Interviewer: The target is a carrier domain-containing protein from Streptomyces.

Target sequence: MSSSAARGSGSDVDRIVTGHWRDTLQLDDDYEDYTFYELGGTSLTAAQLVLTLGRELGCRISVQAVADNPTLRQFRAHVLSIAAQAGA

Starting binder: SSAEELARAIDEALESGRDPEALARLMDRLLEVMDPETRAEVLEALGRGDPEYFLSDDPSWFEAAAAEVPGLSEEKRERARELLRELIEELIAQ

The predicted pose of the binder on its target:
Amino acid sequence: MSSSAARGSGSDVDRIVTGHWRDTLQLDDDYEDYTFYELGGTSLTAAQLVLTLGRELGCRISVQAVADNPTLRQFRAHVLSIAAQAGA
Amino acid sequence: SSAEELARAIDEALESGRDPEALARLMDRLLEVMDPETRAEVLEALGRGDPEYFLSDDPSWFEAAAAEVPGLSEEKRERARELLRELIEELIAQ
């Protein structure tokens, strides 16, 4: 039941984005208000992040979205919006 | 300067072989010197995981940026391009 209900769930999207953000940057905490690039990110790691998220969430996320929404807090909100539109 | 930073990133990538962090930094230095239109094309191709963009004929994405480094040998240019292409292919293939 939980997996079928979770497709468009905001809390599941937030968890998925946070997990891959932390994994991509090899972080031990969220550091929600530091930028991806302040935390050691590069354009290639941003590409890896958005490819992984796009595949898992079933939506297209551009690398530019990381540049335009460079903190986890901003990026998570942006991806949630994209995923909600794709689920509608 | 941006050209000097790119030259150092090329040398660093070639000295380290296949260090993914050095290659990722090299890619960022290339993106910094690209014109905005080419940069956008490269970022879009990366985000969609498009291997054909990076496998095409001597891709303008690398050569235009490499031209900003005066005196860069053809050997260094070719080797750096190949290492980056391999990393990008690996990233896309996962």

Designer: Every structure and binding outcome here is a computed prediction, not a measurement.

Interviewer: Can the G49->F + Q94->S mutant out-bind the starting design?

Designer: No, it is predicted to fall far short, so the starting design remains our reference. Binder G49 grazes target L51, and binder Q94 grazes target T52 and R55. The mutant has no reliable docking, perhaps because the loop needs glycine's flexibility.

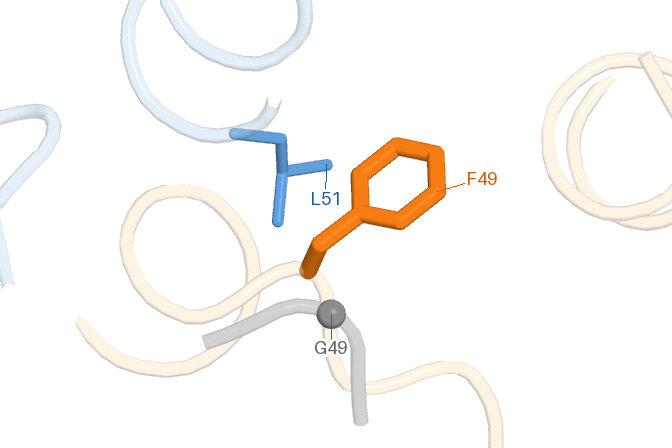
G49->F overlaid on the reference pose near target L51, with the old side chain gray, the new one orange and target residues blue. Dashes in these pictures mark polar contacts in a single prediction; only those that persist from model to model count as bonds in the text.

Interviewer: Real talk, is D28->E + L30->I + A40->R bad news for binding?

Designer: No, good news: predicted binding rises, and this becomes the reference. In binder helix 2, D28 rests against target T42 and hydrogen-bonds to S43. The longer E28 hydrogen-bonds to T42 instead and also reaches target L44, which binder L91 stops contacting. Positions 30 and 40 make no lasting contact, so glutamate's reach is a plausible but unisolated cause.

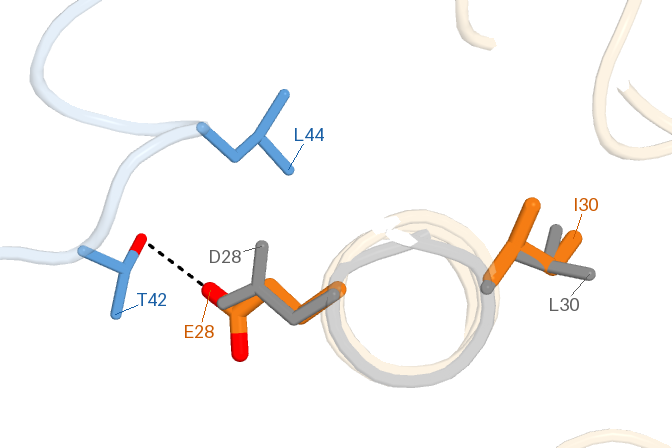
D28->E + L30->I near target T42 and L44, with the old binder overlaid on the new pose.

Interviewer: Evaluate the effect of E28->S + A93->E on affinity.

Designer: Predicted affinity drops sharply, leaving no convincing complex. Serine is probably too short to keep E28's contacts with target T42 and L44. A93, in helix 5, only brushes target R55, though its substitution may contribute.

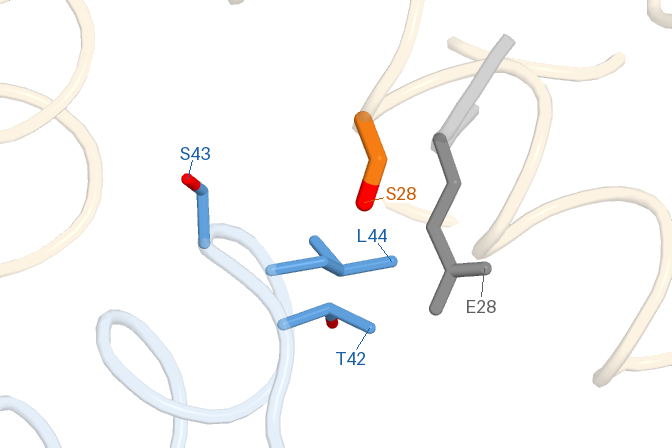
E28->S with target T42, S43 and L44.

Interviewer: Does E28->L + E44->Q bind more tightly or more loosely than the reference?

Designer: Far more loosely, the prediction says, with no settled pose. Leucine cannot make E28's hydrogen bond. Binder E44, in helix 3, forms a salt bridge with target R60 and hydrogen-bonds to S62 and the backbone of V63 and Q64. Neutral glutamine may suit that site less well.

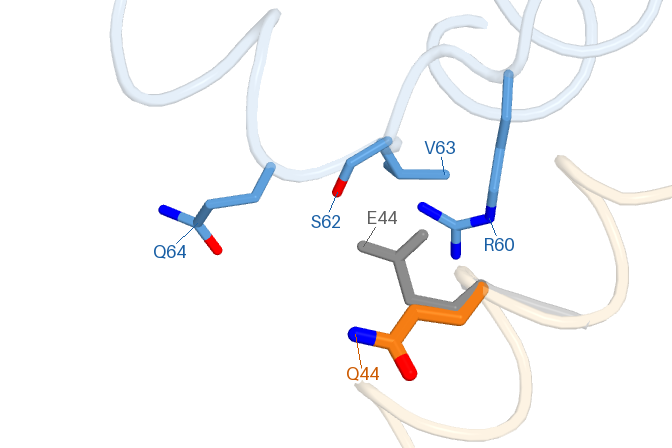
E44->Q overlaid near target R60, S62, V63 and Q64.

Interviewer: Can S60->P + E90->N out-bind the reference?

Designer: Yes, it is predicted to, and both substitutions carry forward. These positions, in helices 4 and 5, have no stable target contact before or after, so contacts don't explain the gain. It comes even though binder E44 loses its salt bridge to target R60.

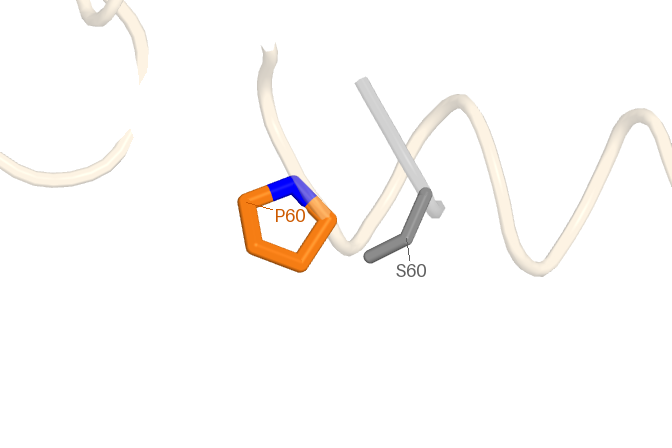
Binder S60->P, with no target residue close enough to draw.

Interviewer: Is E41->R + L46->F + G47->E bad news?

Designer: Yes, modelled binding suffers badly, and placement becomes uncertain. In helix 3, E41 has no steady contact, L46 skims target L44, A47 and L51, and G47 shares a backbone hydrogen bond with L51. Larger side chains may obstruct that close approach.

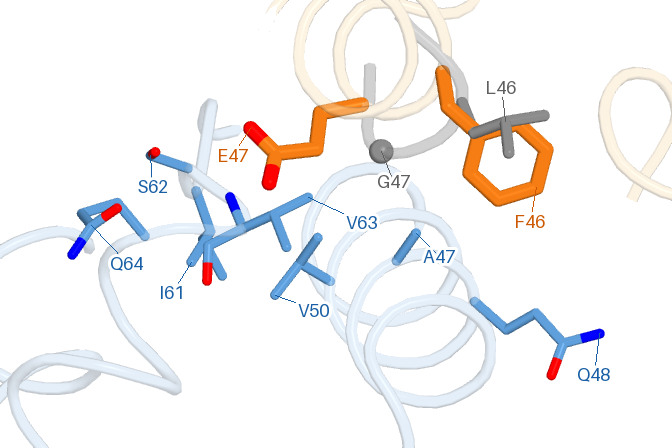
G47->E + L46->F overlaid near target residues including A47, Q48, V50 and V63.

Interviewer: Evaluate the effect of A7->D + S16->G.

Designer: Computed affinity decreases. Neither helix 1 position engages the target in either design, so contacts offer no explanation. Aspartate and glycine are poor helix formers and might weaken the fold.

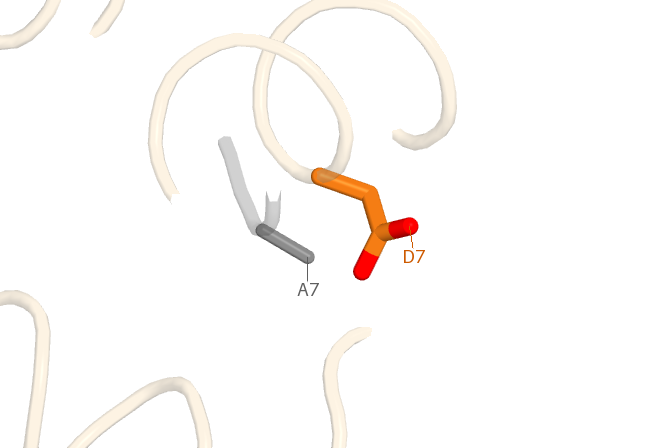
A7->D, with no target residue within drawing distance.

Interviewer: Is E28->N + L43->Y + Q94->E tighter or looser?

Designer: Much looser in the prediction, with no trustworthy pose. Asparagine lacks the charge and reach that E28 offers target T42, while tyrosine may crowd the spot where binder L43 meets target S43. Binder Q94 merely grazes target R55.

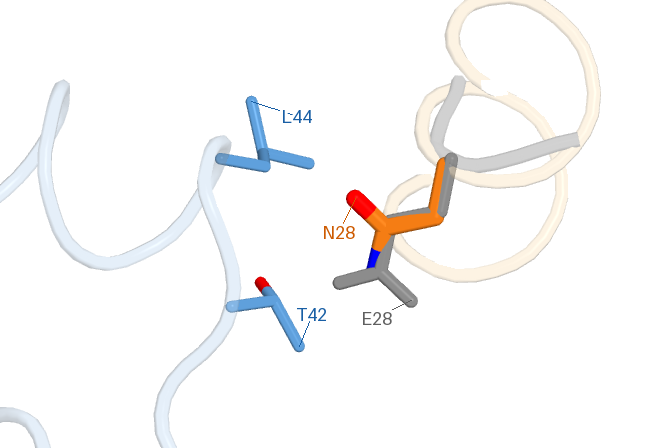
E28->N overlaid near target T42 and L44.

Interviewer: Can E21->N + E44->D + L46->A beat the reference?

Designer: No, it is expected to fall far short and finds no clear binding mode. Aspartate keeps E44's charge but may not reach target S62, V63 and Q64. Alanine also trims away the lightly contacting L46 side chain, while binder E21 has no regular partner to lose.

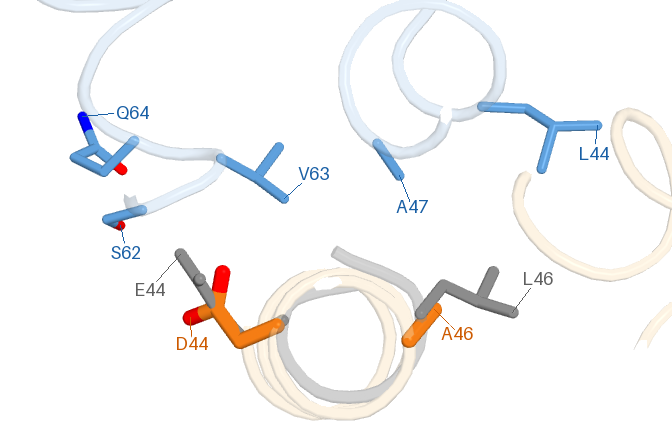
E44->D + L46->A overlaid near target L44, A47, S62, V63 and Q64.

Interviewer: Is E21->L + A24->R + I92->L bad news for binding?

Designer: No, the prediction is about neutral, and the reference stays. Position 21 still makes no steady contact, and R24 only brushes target L44 and T45, where alanine brushes L44. Position 92 keeps its hydrogen bond to target R55, presumably because that bond uses the backbone.

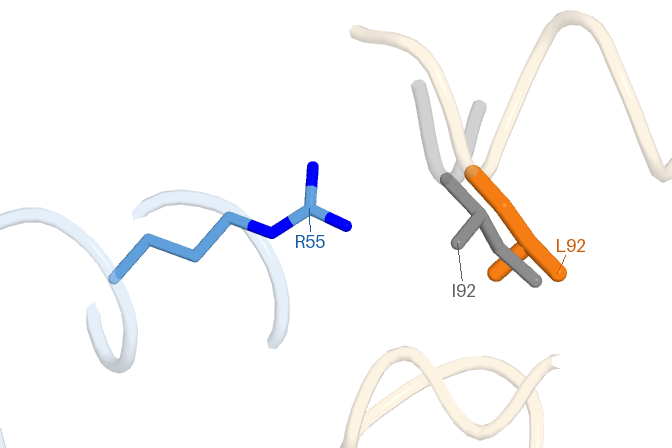
I92->L with target R55.

Interviewer: Evaluate the effect of A24->S + L43->A + R48->Q.

Designer: Predicted affinity falls steeply, without a dependable docking. In the reference, A24 grazes target L44, L43 sits against target S43, and R48 lies against target R60 despite their shared positive charge. Lost packing may outweigh any relief from repulsion.

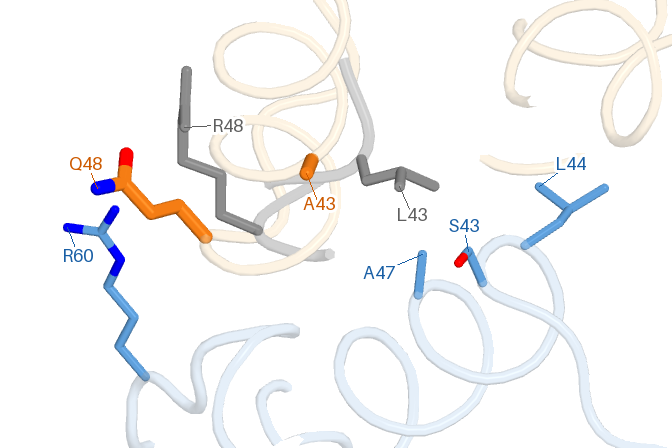
L43->A + R48->Q overlaid near target S43, L44, A47 and R60.

Interviewer: Does L46->W + L91->K bind more tightly or more loosely?

Designer: Far more loosely as modelled, and the pose is unresolved. L91, in helix 5, nestles against target Q48, where lysine would put a charge in place of a nonpolar contact. Tryptophan may also be too bulky beside target L44, A47 and L51.

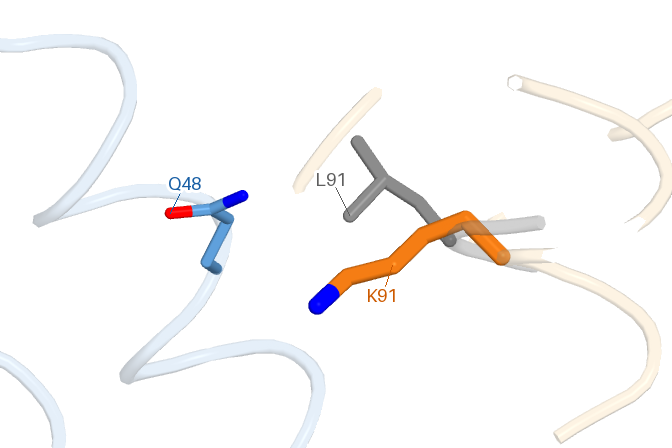
L91->K overlaid near target Q48.

Interviewer: Can E21->N + A24->V + E44->V out-bind the reference?

Designer: No, predicted binding is far weaker, with no credible complex. Valine cannot reproduce E44's hydrogen bonds to target S62, V63 and Q64. That seems a likely cause, though binder E21 and A24, which have little or no target contact, change too.

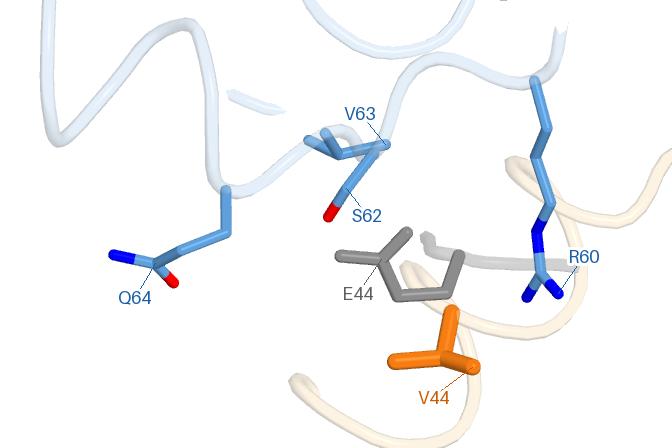
E44->V overlaid near target R60, S62, V63 and Q64.

Interviewer: Real talk, is L31->Q + L43->F + R48->L bad news?

Designer: Yes, computed binding suffers heavily, and no pose is convincing. Glutamine brings polarity to a light contact with target L44, phenylalanine may crowd target S43, and leucine replaces the arginine resting on target R60. Their effects can't be separated.

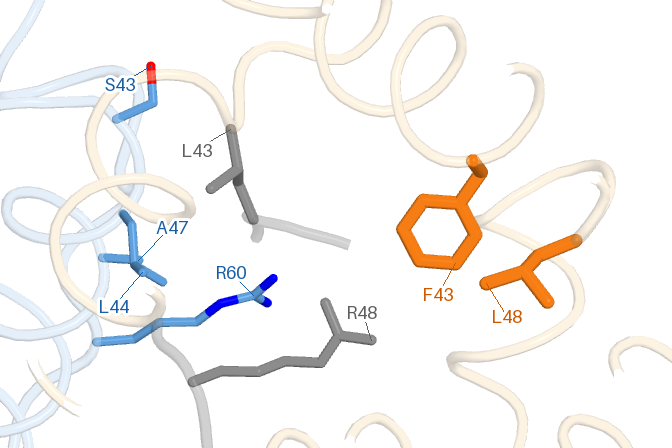
L43->F + R48->L overlaid near target S43, L44, A47 and R60.

Interviewer: Evaluate the effect of M27->L + E28->H.

Designer: Expected affinity decreases greatly, and docking becomes unreliable. Both original residues press against target L44. Branched leucine may fit less well than flexible methionine, and histidine may miss E28's hydrogen bond to target T42.

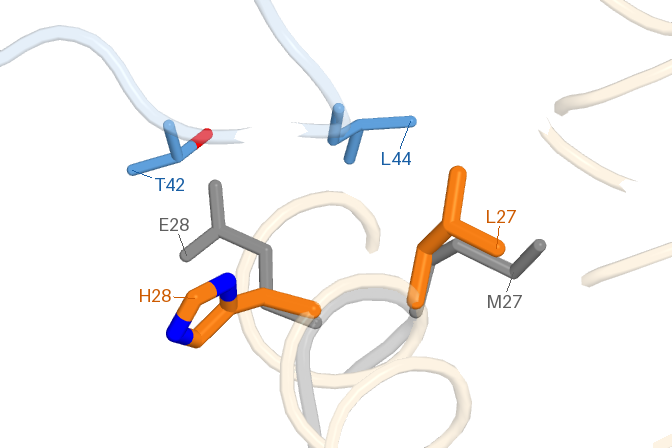
M27->L + E28->H overlaid near target T42 and L44.

Interviewer: Is A24->V + L91->I tighter or looser than the reference?

Designer: Much looser by prediction, with no secure placement. A24 skims target L44, and L91 leans on target Q48. Both replacements branch next to the backbone, which could strain their helices or spoil the fit.

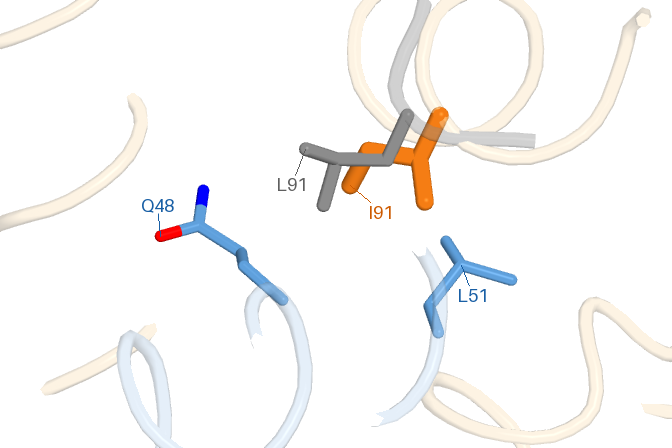
L91->I overlaid near target Q48 and L51.

Interviewer: Can L55->E + L87->Y out-bind the reference?

Designer: Yes, in the prediction it can, and it becomes the reference. Binder loop position 55 has no steady contact either way. In helix 5, L87 has none either, but the larger tyrosine lightly touches target L44 and Q48. That may extend the interface, although neither substitution is tested alone.

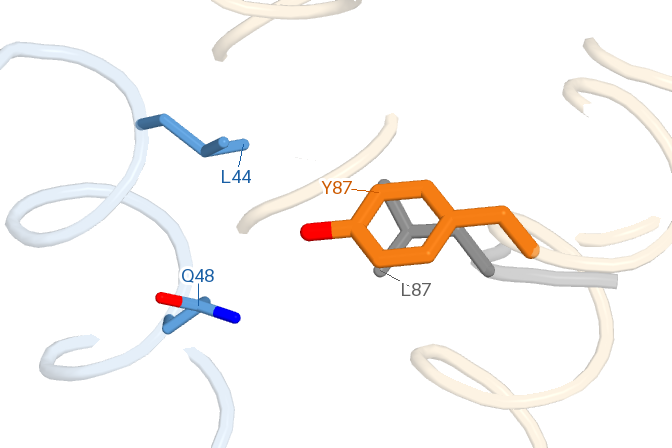
L87->Y with target L44 and Q48.

Interviewer: Is L43->I + L91->K bad news for binding?

Designer: Yes, predicted binding suffers severely, with no well-defined pose. The binder's leucines rest on target S43 and Q48, respectively. Lysine at 91 again accompanies a large loss, which makes it suspect, but isoleucine's shape may also matter.

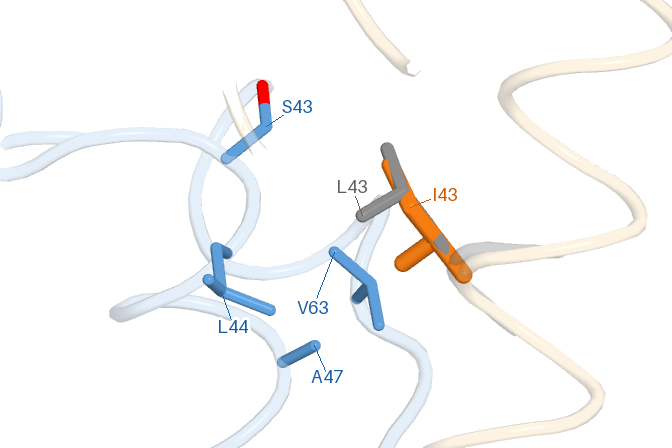
L43->I overlaid near target S43, L44, A47 and V63.

Interviewer: Which design is best overall?

Designer: The one carrying D28->E + L30->I + A40->R + L55->E + S60->P + L87->Y + E90->N. It is predicted to bind far better than the start, with a confidently modelled interface.

Final sequence: SSAEELARAIDEALESGRDPEALARLMERILEVMDPETRREVLEALGRGDPEYFESDDPPWFEAAAAEVPGLSEEKRERARELLREYIENLIAQ

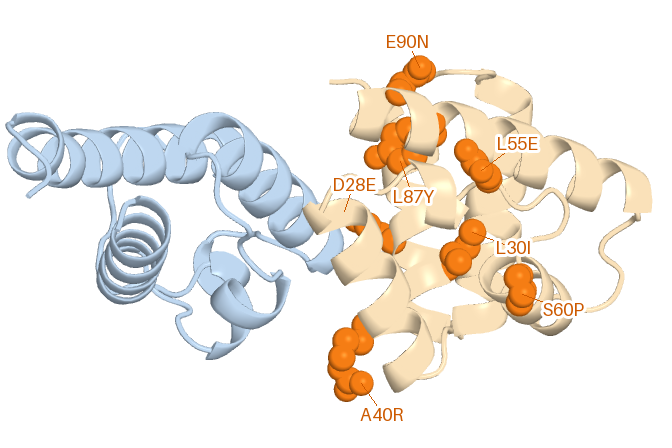
The final complex, with the target pale blue, the binder pale orange and side chains that differ from the start as orange spheres.

Interviewer: What does this target want from a binder?

Designer: The predictions favor two glutamate anchors: binder E28 for target T42 and L44, and binder E44 for target S62 and the backbone of V63 and Q64. Length appears to matter as well as charge.

Around them, they favor nonpolar packing, with binder M27 and L31 on target L44, L43 on target S43, and L91 on target Q48, possibly helped by binder Y87. They also retain binder R48 against target R60, and backbone hydrogen bonds from binder G47 and I92 to target L51 and R55. Leucine appears acceptable at 92.

They disfavor replacing either glutamate, reshaping the leucines at 43, 46 and 91, or adding bulk at binder G47 and G49. Because every mutant combines substitutions, these preferences for single positions remain inferences.